Side-chain swaps in a minibinder against a Streptomyces anti-sigma factor antagonist

The target is an anti-sigma factor antagonist from Streptomyces.

Target sequence: MTEETSWLGGTAPDWPGGRAQNCVRVSECAEPGAWVVKVEGALDMDSMDPFAQALMAAAHRMPRVVVDASGVIFADSMFLNLLLRVRPETHVVVAAPRPNLRRLLELTGVDRVLDVCETVSDALS

Starting binder sequence: MSEREISREKILESIESLDGFSEEELVQAFIIDIVVYKRILVSEVGKEKAIKVRKHFSRKLKKHLNNESKVRKLSKEFKEVFIKLMEEKQ

Predicted structure:
Amino acid sequence: MTEETSWLGGTAPDWPGGRAQNCVRVSECAEPGAWVVKVEGALDMDSMDPFAQALMAAAHRMPRVVVDASGVIFADSMFLNLLLRVRPETHVVVAAPRPNLRRLLELTGVDRVLDVCETVSDALS
Amino acid sequence: MSEREISREKILESIESLDGFSEEELVQAFIIDIVVYKRILVSEVGKEKAIKVRKHFSRKLKKHLNNESKVRKLSKEFKEVFIKLMEEKQ
């Protein structure tokens, strides 16, 4: 692990064990006419499944799904693909993206085909 | 249209086309991640580190193009490197 990052120069492994860094938490809340799916953590190809299952189930049942992204510290193109794939089934809105996720949405152009709001409250209006 | 807008449209189309996530699609997805995240890293931690990250992961991906298990491991390593760099920036 430490040797895998030595090519960056002088980096020491001093962050918490990988479990905390790789732990994805998903919580859900019903609202009138919408389902809020909150996701926290770092989403990669191996940690995506809990979010994917919650998102797809909500999209099947609700006319609007708000993804509360306020706890997302990393996401990849699989995350973006999931958001794009549920669009035919529900009105998906990404709420409260942190700066890096907002930048990802902008650089990929996903923000031009999905609704992105600053807050969950705005996404529910 | 600028070159950036055309490239952004192609990136979006590539993301939309991912379906089923075969080995080839996982490679495609990771290439997109490397390309897009290099730009984020340039602004966040400087061009030198961004280039090192892109070169490192591009080189490793090239060695493992037909190995799904290795590509998934590289994706996880890429995530960990990005998070580490953001934490050190803070």

All structures and effects on binding described here are computer predictions, not measurements.

Round 1. The swap is glutamate 44 to asparagine, in the binder's second helix, where the glutamate only grazes the target's Asn100. The predicted loss is large. Asn44 has no lasting contact with the target, and the binder's Ser75 lets go of the target's Met45. So slight an original contact hardly explains this; the glutamate's charge or its preference for helices may matter. The starting sequence remains the working design.

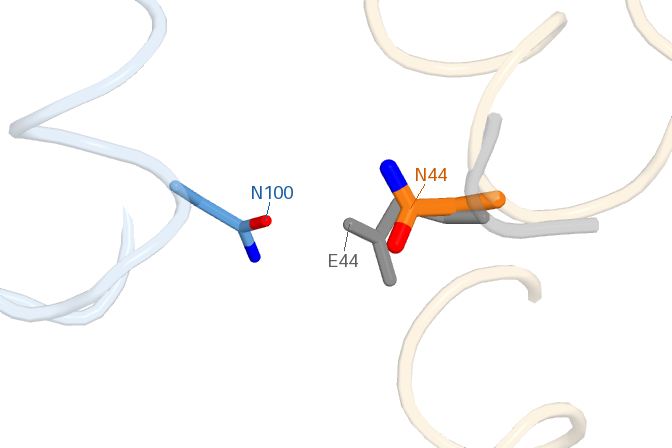
Glutamate 44 to asparagine near the target's Asn100, with the old side chain in gray, the new one in orange and target residues in blue. The close-ups each come from a single predicted structure, whose polar contacts are dashed; only those that persist from model to model count as bonds in the text.

Round 2. Three binder swaps come together: isoleucine 51 to arginine and lysine 60 to leucine in the third helix, and methionine 86 to isoleucine in the fourth. Only Met86 reaches the target, brushing Asn100. The variant comes out behind in the prediction and is dropped. Contacts at these positions are unchanged, but the binder's Arg8 loses the target's Thr108, and its Arg72 and Ser75 both lose Met45. The effect looks indirect, and no single swap can be blamed.

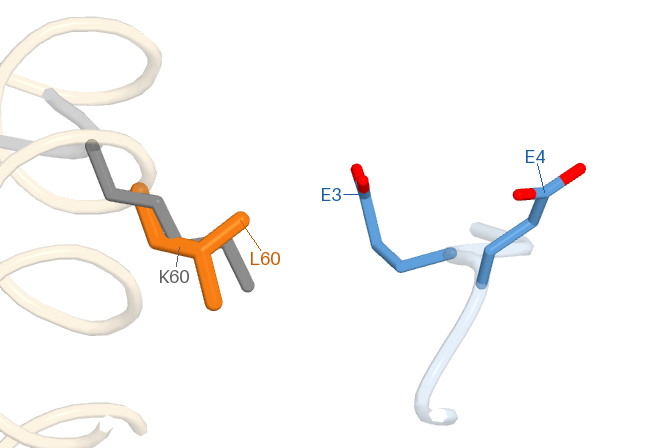
Lysine 60 to leucine, with the target's Glu3 and Glu4.

Round 3. In the binder's fourth helix, the swap is serine 75 to methionine. The serine rests against Met45 in a target loop. The modelled interaction gets much weaker, so the serine stays. Met75 still touches Met45, but the binder's Arg72 loses its hydrogen bond to that residue's backbone. With the target's Asp44 and Asp76 nearby, a greasy side chain may be a poor match.

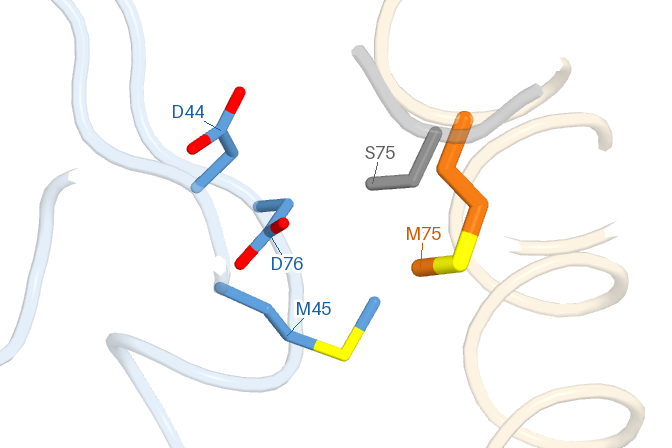
Serine 75 to methionine, among the target's Asp44, Met45 and Asp76.

Round 4. The binder changes glutamate 3 to aspartate, glutamate 16 to arginine and phenylalanine 30 to leucine. Glu3 has no regular partner, Glu16 in the first helix forms a salt bridge with the target's Arg87, and Phe30 grazes its Met45. The combination is predicted to be deleterious and is set aside. Asp3 and Leu30 behave much like their predecessors, while Arg16 gives up the bridge and merely brushes the target's Gln53. The binder's Arg8 and Leu12 also lose contact with the target's Leu107 and Val113, respectively. Charge reversal opposite Arg87 is the natural suspect, though it is not tested alone.

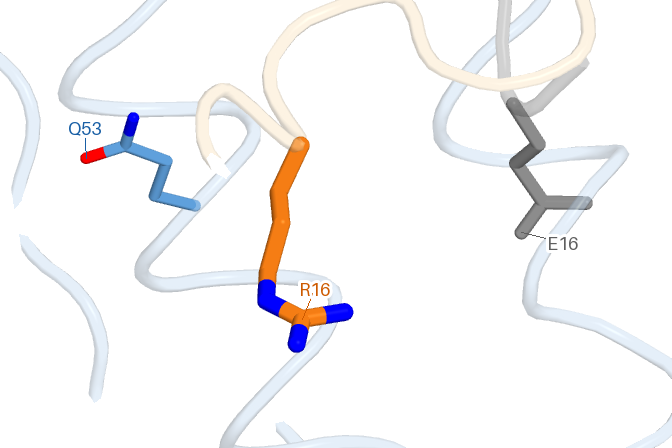
Glutamate 16 to arginine, with the target's Gln53.

Round 5. Next is isoleucine 32 to arginine, where the binder's second helix lies against the target's Ser77. The swap is predicted to be neutral and is not kept. Arg32 still touches Ser77, but the binder shifts. Its Phe21 and Glu25 engage the target's Arg85 and its Leu26 reaches Met78, while its Arg8 leaves the stretch from Leu107 to Gly109. These gains and losses probably offset each other.

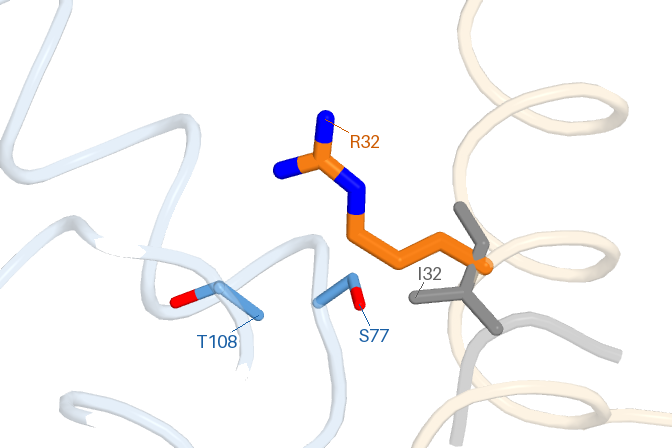
Isoleucine 32 to arginine, beside the target's Ser77 and Thr108.

Round 6. The binder's swaps are glutamate 16 to alanine, aspartate 33 to glycine and methionine 86 to glutamine. Glu16 pairs with the target's Arg87, and Met86 skims Asn100. Asp33, in the second helix, sits against Asp76 and hydrogen bonds to both the backbone and side chain of Ser77. The variant is predicted to bind far worse and is discarded. It has no reliable placement on the target, so new contacts cannot be read. Removing two polar anchors and putting a flexible glycine in a helix could each contribute.

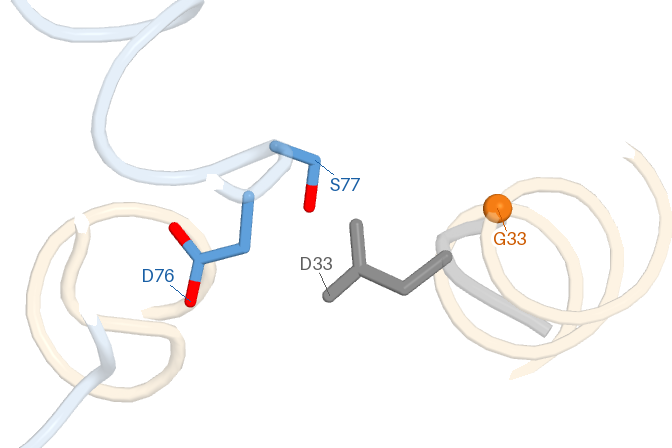
Aspartate 33 to glycine, with the target's Asp76 and Ser77.

Round 7. Leucine 26 to glutamine alters a residue in the binder's second helix that leans on the target's Met45. Predicted binding is essentially unchanged, and the leucine stays. Gln26 keeps that contact, although the binder's Arg8 loses Leu107 and its Ser75 loses Met45. The position apparently tolerates a polar side chain of similar size.

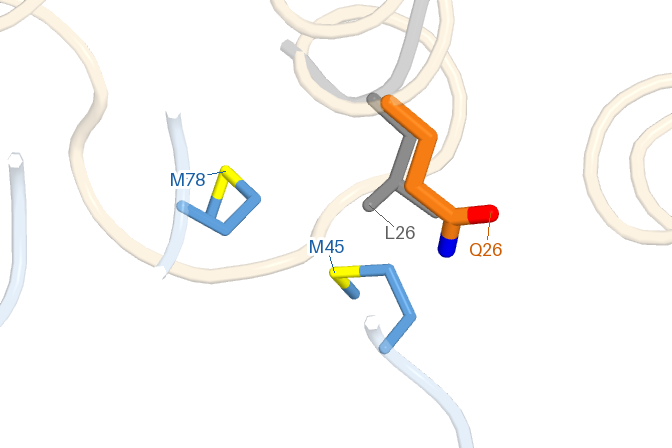
Leucine 26 to glutamine, near the target's Met45 and Met78.

Round 8. The swap is aspartate 33 to phenylalanine. The binder's aspartate hydrogen bonds to the target's Ser77, but also lies close to the like charge of Asp76. The variant falls far behind in the prediction and is dropped. The ring meets the target's Phe74 and Asp76, but the bonds to Ser77 are gone, as is the bond from the binder's Arg72 to the Met45 backbone. An aspartate can cap the exposed backbone at the start of a helix, where Ser77 sits, and that seems worth more than relief from repulsion.

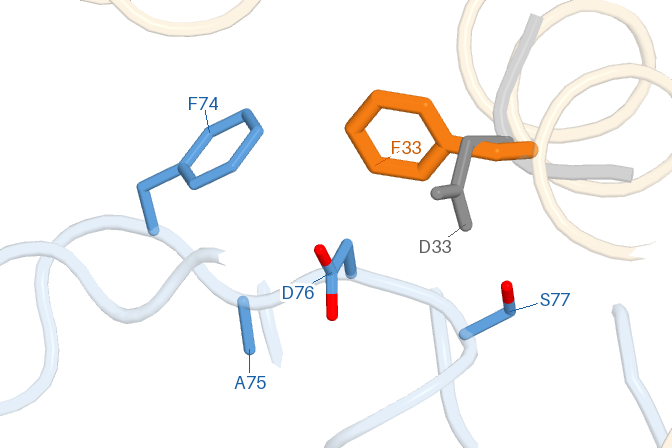
Aspartate 33 to phenylalanine, alongside target residues Phe74 to Ser77.

Round 9. Lysine 76 to leucine changes a residue in the binder's fourth helix that lightly touches the target's Asp44 and Asp46. The result is a large predicted loss, so the lysine is retained. Leu76 lies against Asp44. The binder's Arg72 still touches Met45 but loses its hydrogen bond there, and its Val81 leaves the target's Trp7. A positive charge probably helps beside this acidic loop even without a firm salt bridge.

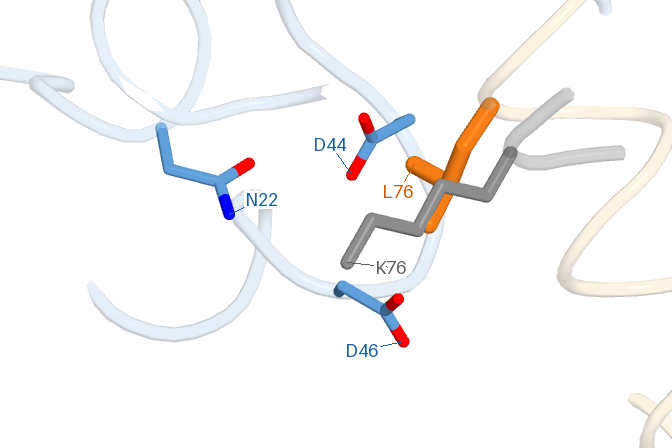
Lysine 76 to leucine, with the target's Asn22, Asp44 and Asp46.

Round 10. Further along the same binder helix comes glutamate 80 to asparagine, at a position resting on the target's Trp15. The modelled interaction gets stronger, and this becomes the working design. Asn80 keeps the tryptophan contact. The binder's Ser75 gains a hydrogen bond to the Met45 backbone, while its Arg72 loses a salt bridge to Asp46. Shedding a negative charge may suit a helix that faces acidic target residues, though the contacts do not settle the cause.

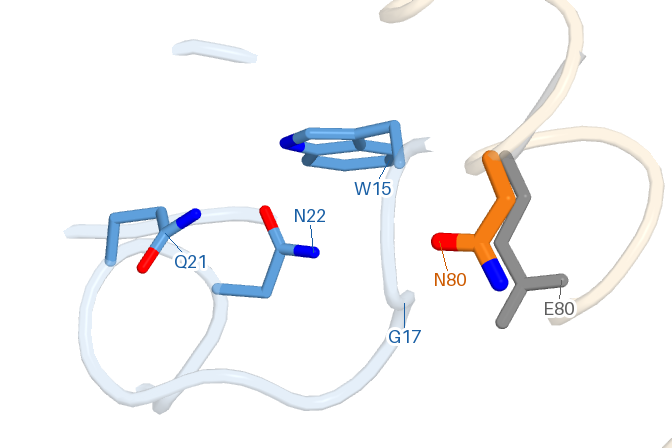
Glutamate 80 to asparagine, near the target's Trp15, Gly17, Gln21 and Asn22.

Round 11. The binder takes isoleucine 15 to aspartate, phenylalanine 21 to tyrosine and valine 81 to phenylalanine. Ile15, in the first helix, nestles among the target's Leu80, Asn81, Leu84 and Thr108. Phe21, in a loop, touches Met78 and Asn81, and Val81 meets Trp7. The set is predicted to be strongly deleterious and is abandoned. No dependable binding arrangement emerges. Burying a charge among the target's leucines is the likeliest problem, but the other swaps cannot be cleared.

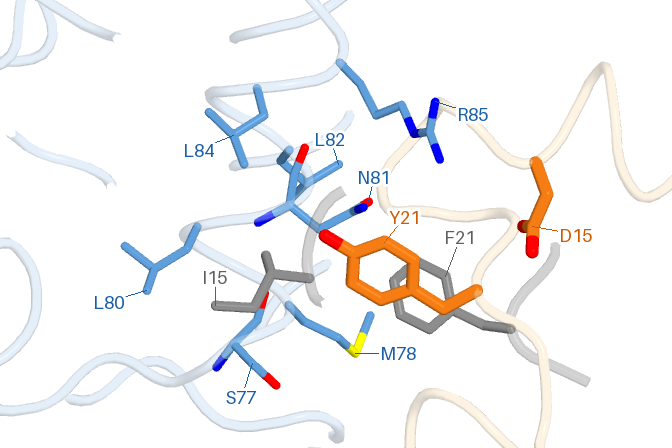
Isoleucine 15 to aspartate and phenylalanine 21 to tyrosine, with target residues including Met78, Leu80, Asn81 and Leu84.

Round 12. Phenylalanine 30 to tyrosine adds a hydroxyl to a ring in the binder's second helix that only skims the target's Met45. The variant is predicted to bind much worse, and the working design stands. Tyr30 has no persistent target contact. The binder's Arg72 regains its bridge to Asp46, but its Lys52, Val53 and His56 all lose contacts with the target's Trp7. Perhaps the hydroxyl disturbs how the binder's helices fit together, displacing the third.

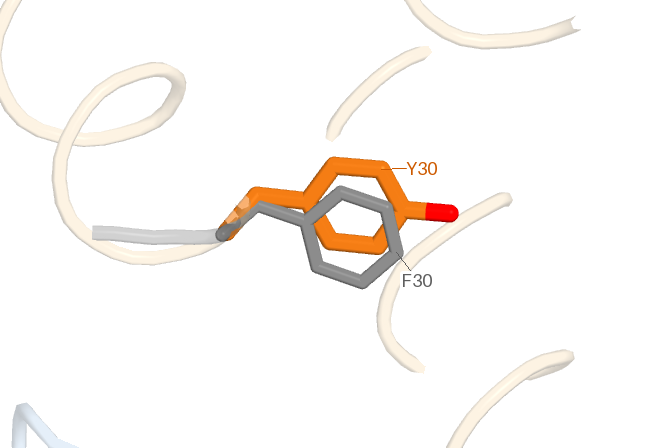
Phenylalanine 30 to tyrosine, with no target residue near enough to be drawn.

Round 13. The swap is serine 75 to arginine. In the working design, this binder serine touches the target's Met45 and hydrogen bonds to its backbone. The change is predicted to be beneficial and is carried forward alongside Asn80. Arg75 trades those contacts for a salt bridge with the target's Asp76, and the binder's Ala29 and Asp33 settle against Met78 and Ser77, respectively. Methionine is also long but fared badly here, so charge is the likely advantage. It may also soften the repulsion between the binder's Asp33 and the target's Asp76.

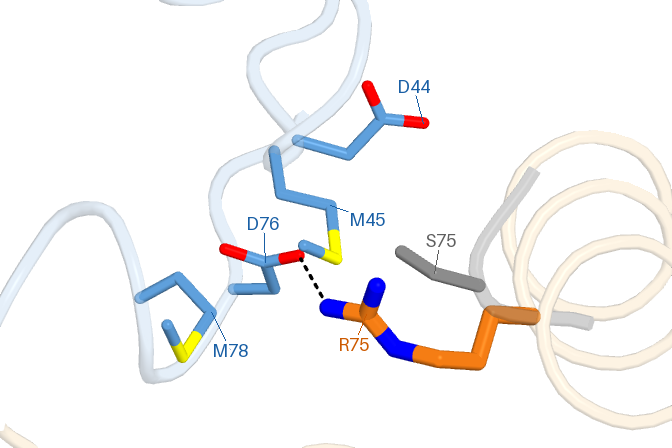
Serine 75 to arginine, among the target's Asp44, Met45, Asp76 and Met78.

Round 14. The binder swaps are arginine 8 to tyrosine, tyrosine 37 to leucine and valine 81 to tyrosine. Arg8 lies along the target's Leu107 to Gly109, near the like charge of Arg112. Tyr37 touches Phe74 and hydrogen bonds to the Ala75 backbone, and Val81 meets Trp7. The modelled interaction weakens sharply, and none is kept. Tyr8 gains a hydrogen bond to Arg112, but Leu37 retains only Phe74 and Tyr81 loses Trp7. The binder's Phe78 also leaves Phe74. Poorer packing around the target's aromatic rings may outweigh the new bond, though the swaps cannot be separated.

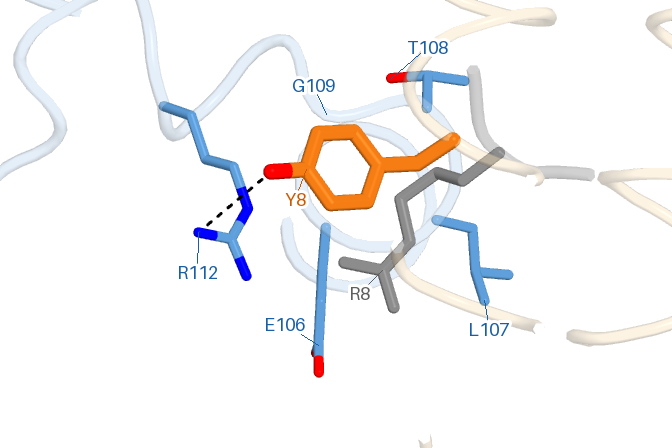
Arginine 8 to tyrosine, with target residues Glu106 to Gly109 and Arg112.

Round 15. Tyrosine 37 to phenylalanine, in the binder's second helix, removes the hydroxyl from a residue that touches the target's Phe74 and bonds to the Ala75 backbone. The prediction is about level, so the tyrosine stays. Phe37 loses the bond but contacts Phe74, Asp76 and Leu104, while other contacts are gained and lost nearby. The hydroxyl appears dispensable as long as the ring remains.

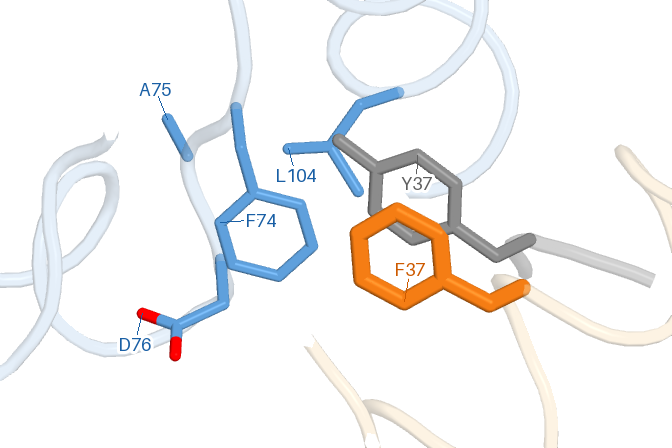
Tyrosine 37 to phenylalanine, with the target's Phe74, Ala75, Asp76 and Leu104.

Round 16. Glutamate 44 to valine revisits the binder residue that grazes the target's Asn100. It comes out far behind in the prediction and is dropped. Val44 grazes Asn100 too, and the binder's Met86 gains contact there, so the contacts do not explain the loss. Both valine and asparagine lack the charge and favor helices less than glutamate does; either property could be responsible.

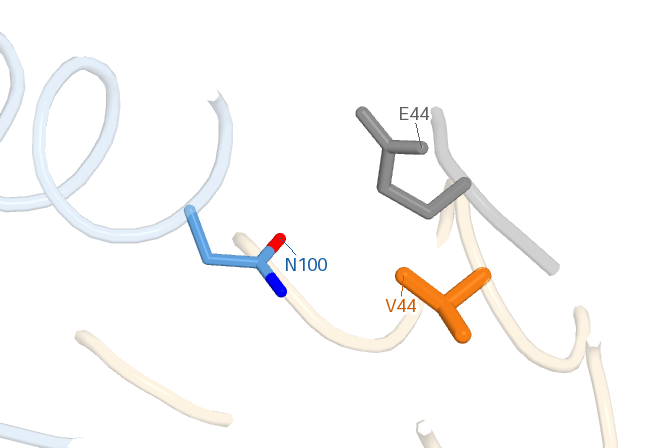
Glutamate 44 to valine, near the target's Asn100.

Round 17. The binder changes isoleucine 11 to leucine, glutamate 25 to threonine and lysine 55 to arginine, one in each of its first three helices. Ile11 touches the target's Thr108, and the others have no regular partner. Together they give a predicted gain, and all three enter the working design. Leu11 keeps Thr108, Thr25 reaches Met78, and Arg55 stays clear of the target. The binder's Leu12 and Ile15 pick up Leu84, and its Leu18 picks up Ser77. A snugger fit along this target helix is a plausible reason, but the credit belongs to the set.

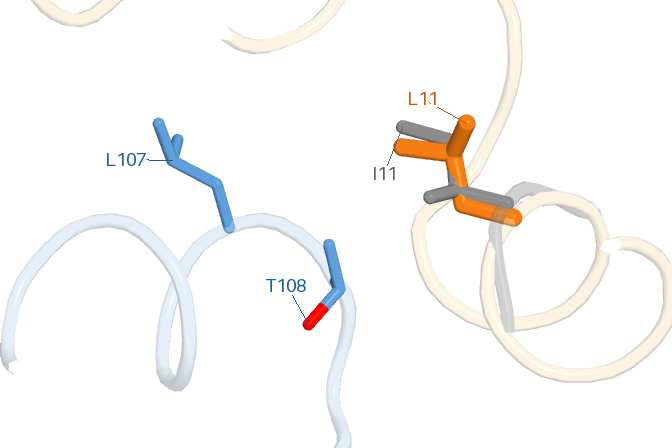
Isoleucine 11 to leucine, beside the target's Leu107 and Thr108.

Round 18. The swap is serine 43 to glutamate, at a position in the binder's second helix with no lasting target contact. It is predicted to be neutral and is not adopted. Glu43 lies against the target's Arg103 and forms a salt bridge with it. At the edge of an interface, such a pair may only repay the cost of displacing water.

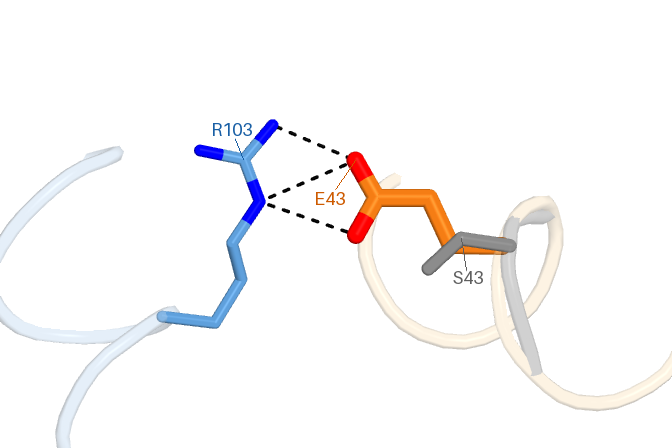
Serine 43 to glutamate, with the target's Arg103.

The best design is the one from round 17, carrying Leu11, Thr25, Arg55, Arg75 and Asn80. It is predicted to bind far better than the start, with a confidently modelled interface.

Final binder sequence: MSEREISREKLLESIESLDGFSEETLVQAFIIDIVVYKRILVSEVGKEKAIKVRRHFSRKLKKHLNNESKVRKLRKEFKNVFIKLMEEKQ

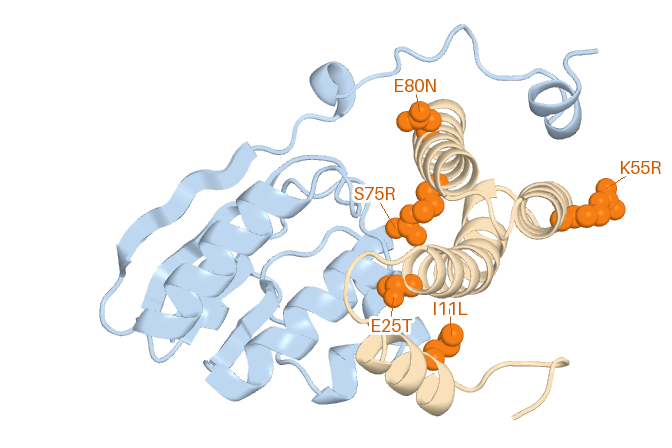
The whole final complex, with the target in pale blue, the binder in pale orange and side chains that differ from the start as orange spheres.

Against this target, the predictions favor a broad nonpolar interface with well-placed polar anchors. The binder's Leu11, Leu12 and Ile15 cover the target's patch around Leu84 and Thr108, and its Val36 and Ile40 cover Leu104 and Leu107. Binder rings at 37, 78 and 82 gather around the target's Phe74, with tyrosine or phenylalanine acceptable at 37. The binder's Val53, His56, Phe57 and Val81 hold the target's Trp7. Most of these roles rest on modelled contacts rather than individual swaps.

Among polar binder residues, the predictions favor aspartate at 33 for the target's Ser77, positive charges at 75 and 76 facing its Asp76 and Asp46, and asparagine over glutamate at 80. Glu16 opposite the target's Arg87 also looks worth keeping. They argue against greasy replacements at binder positions 33, 75 and 76, and, less certainly, against a charge at 15 or a bulky ring at 81. The binder's Phe30 and Glu44 are best left alone, since replacing them can bring large predicted losses even though they hardly reach the target.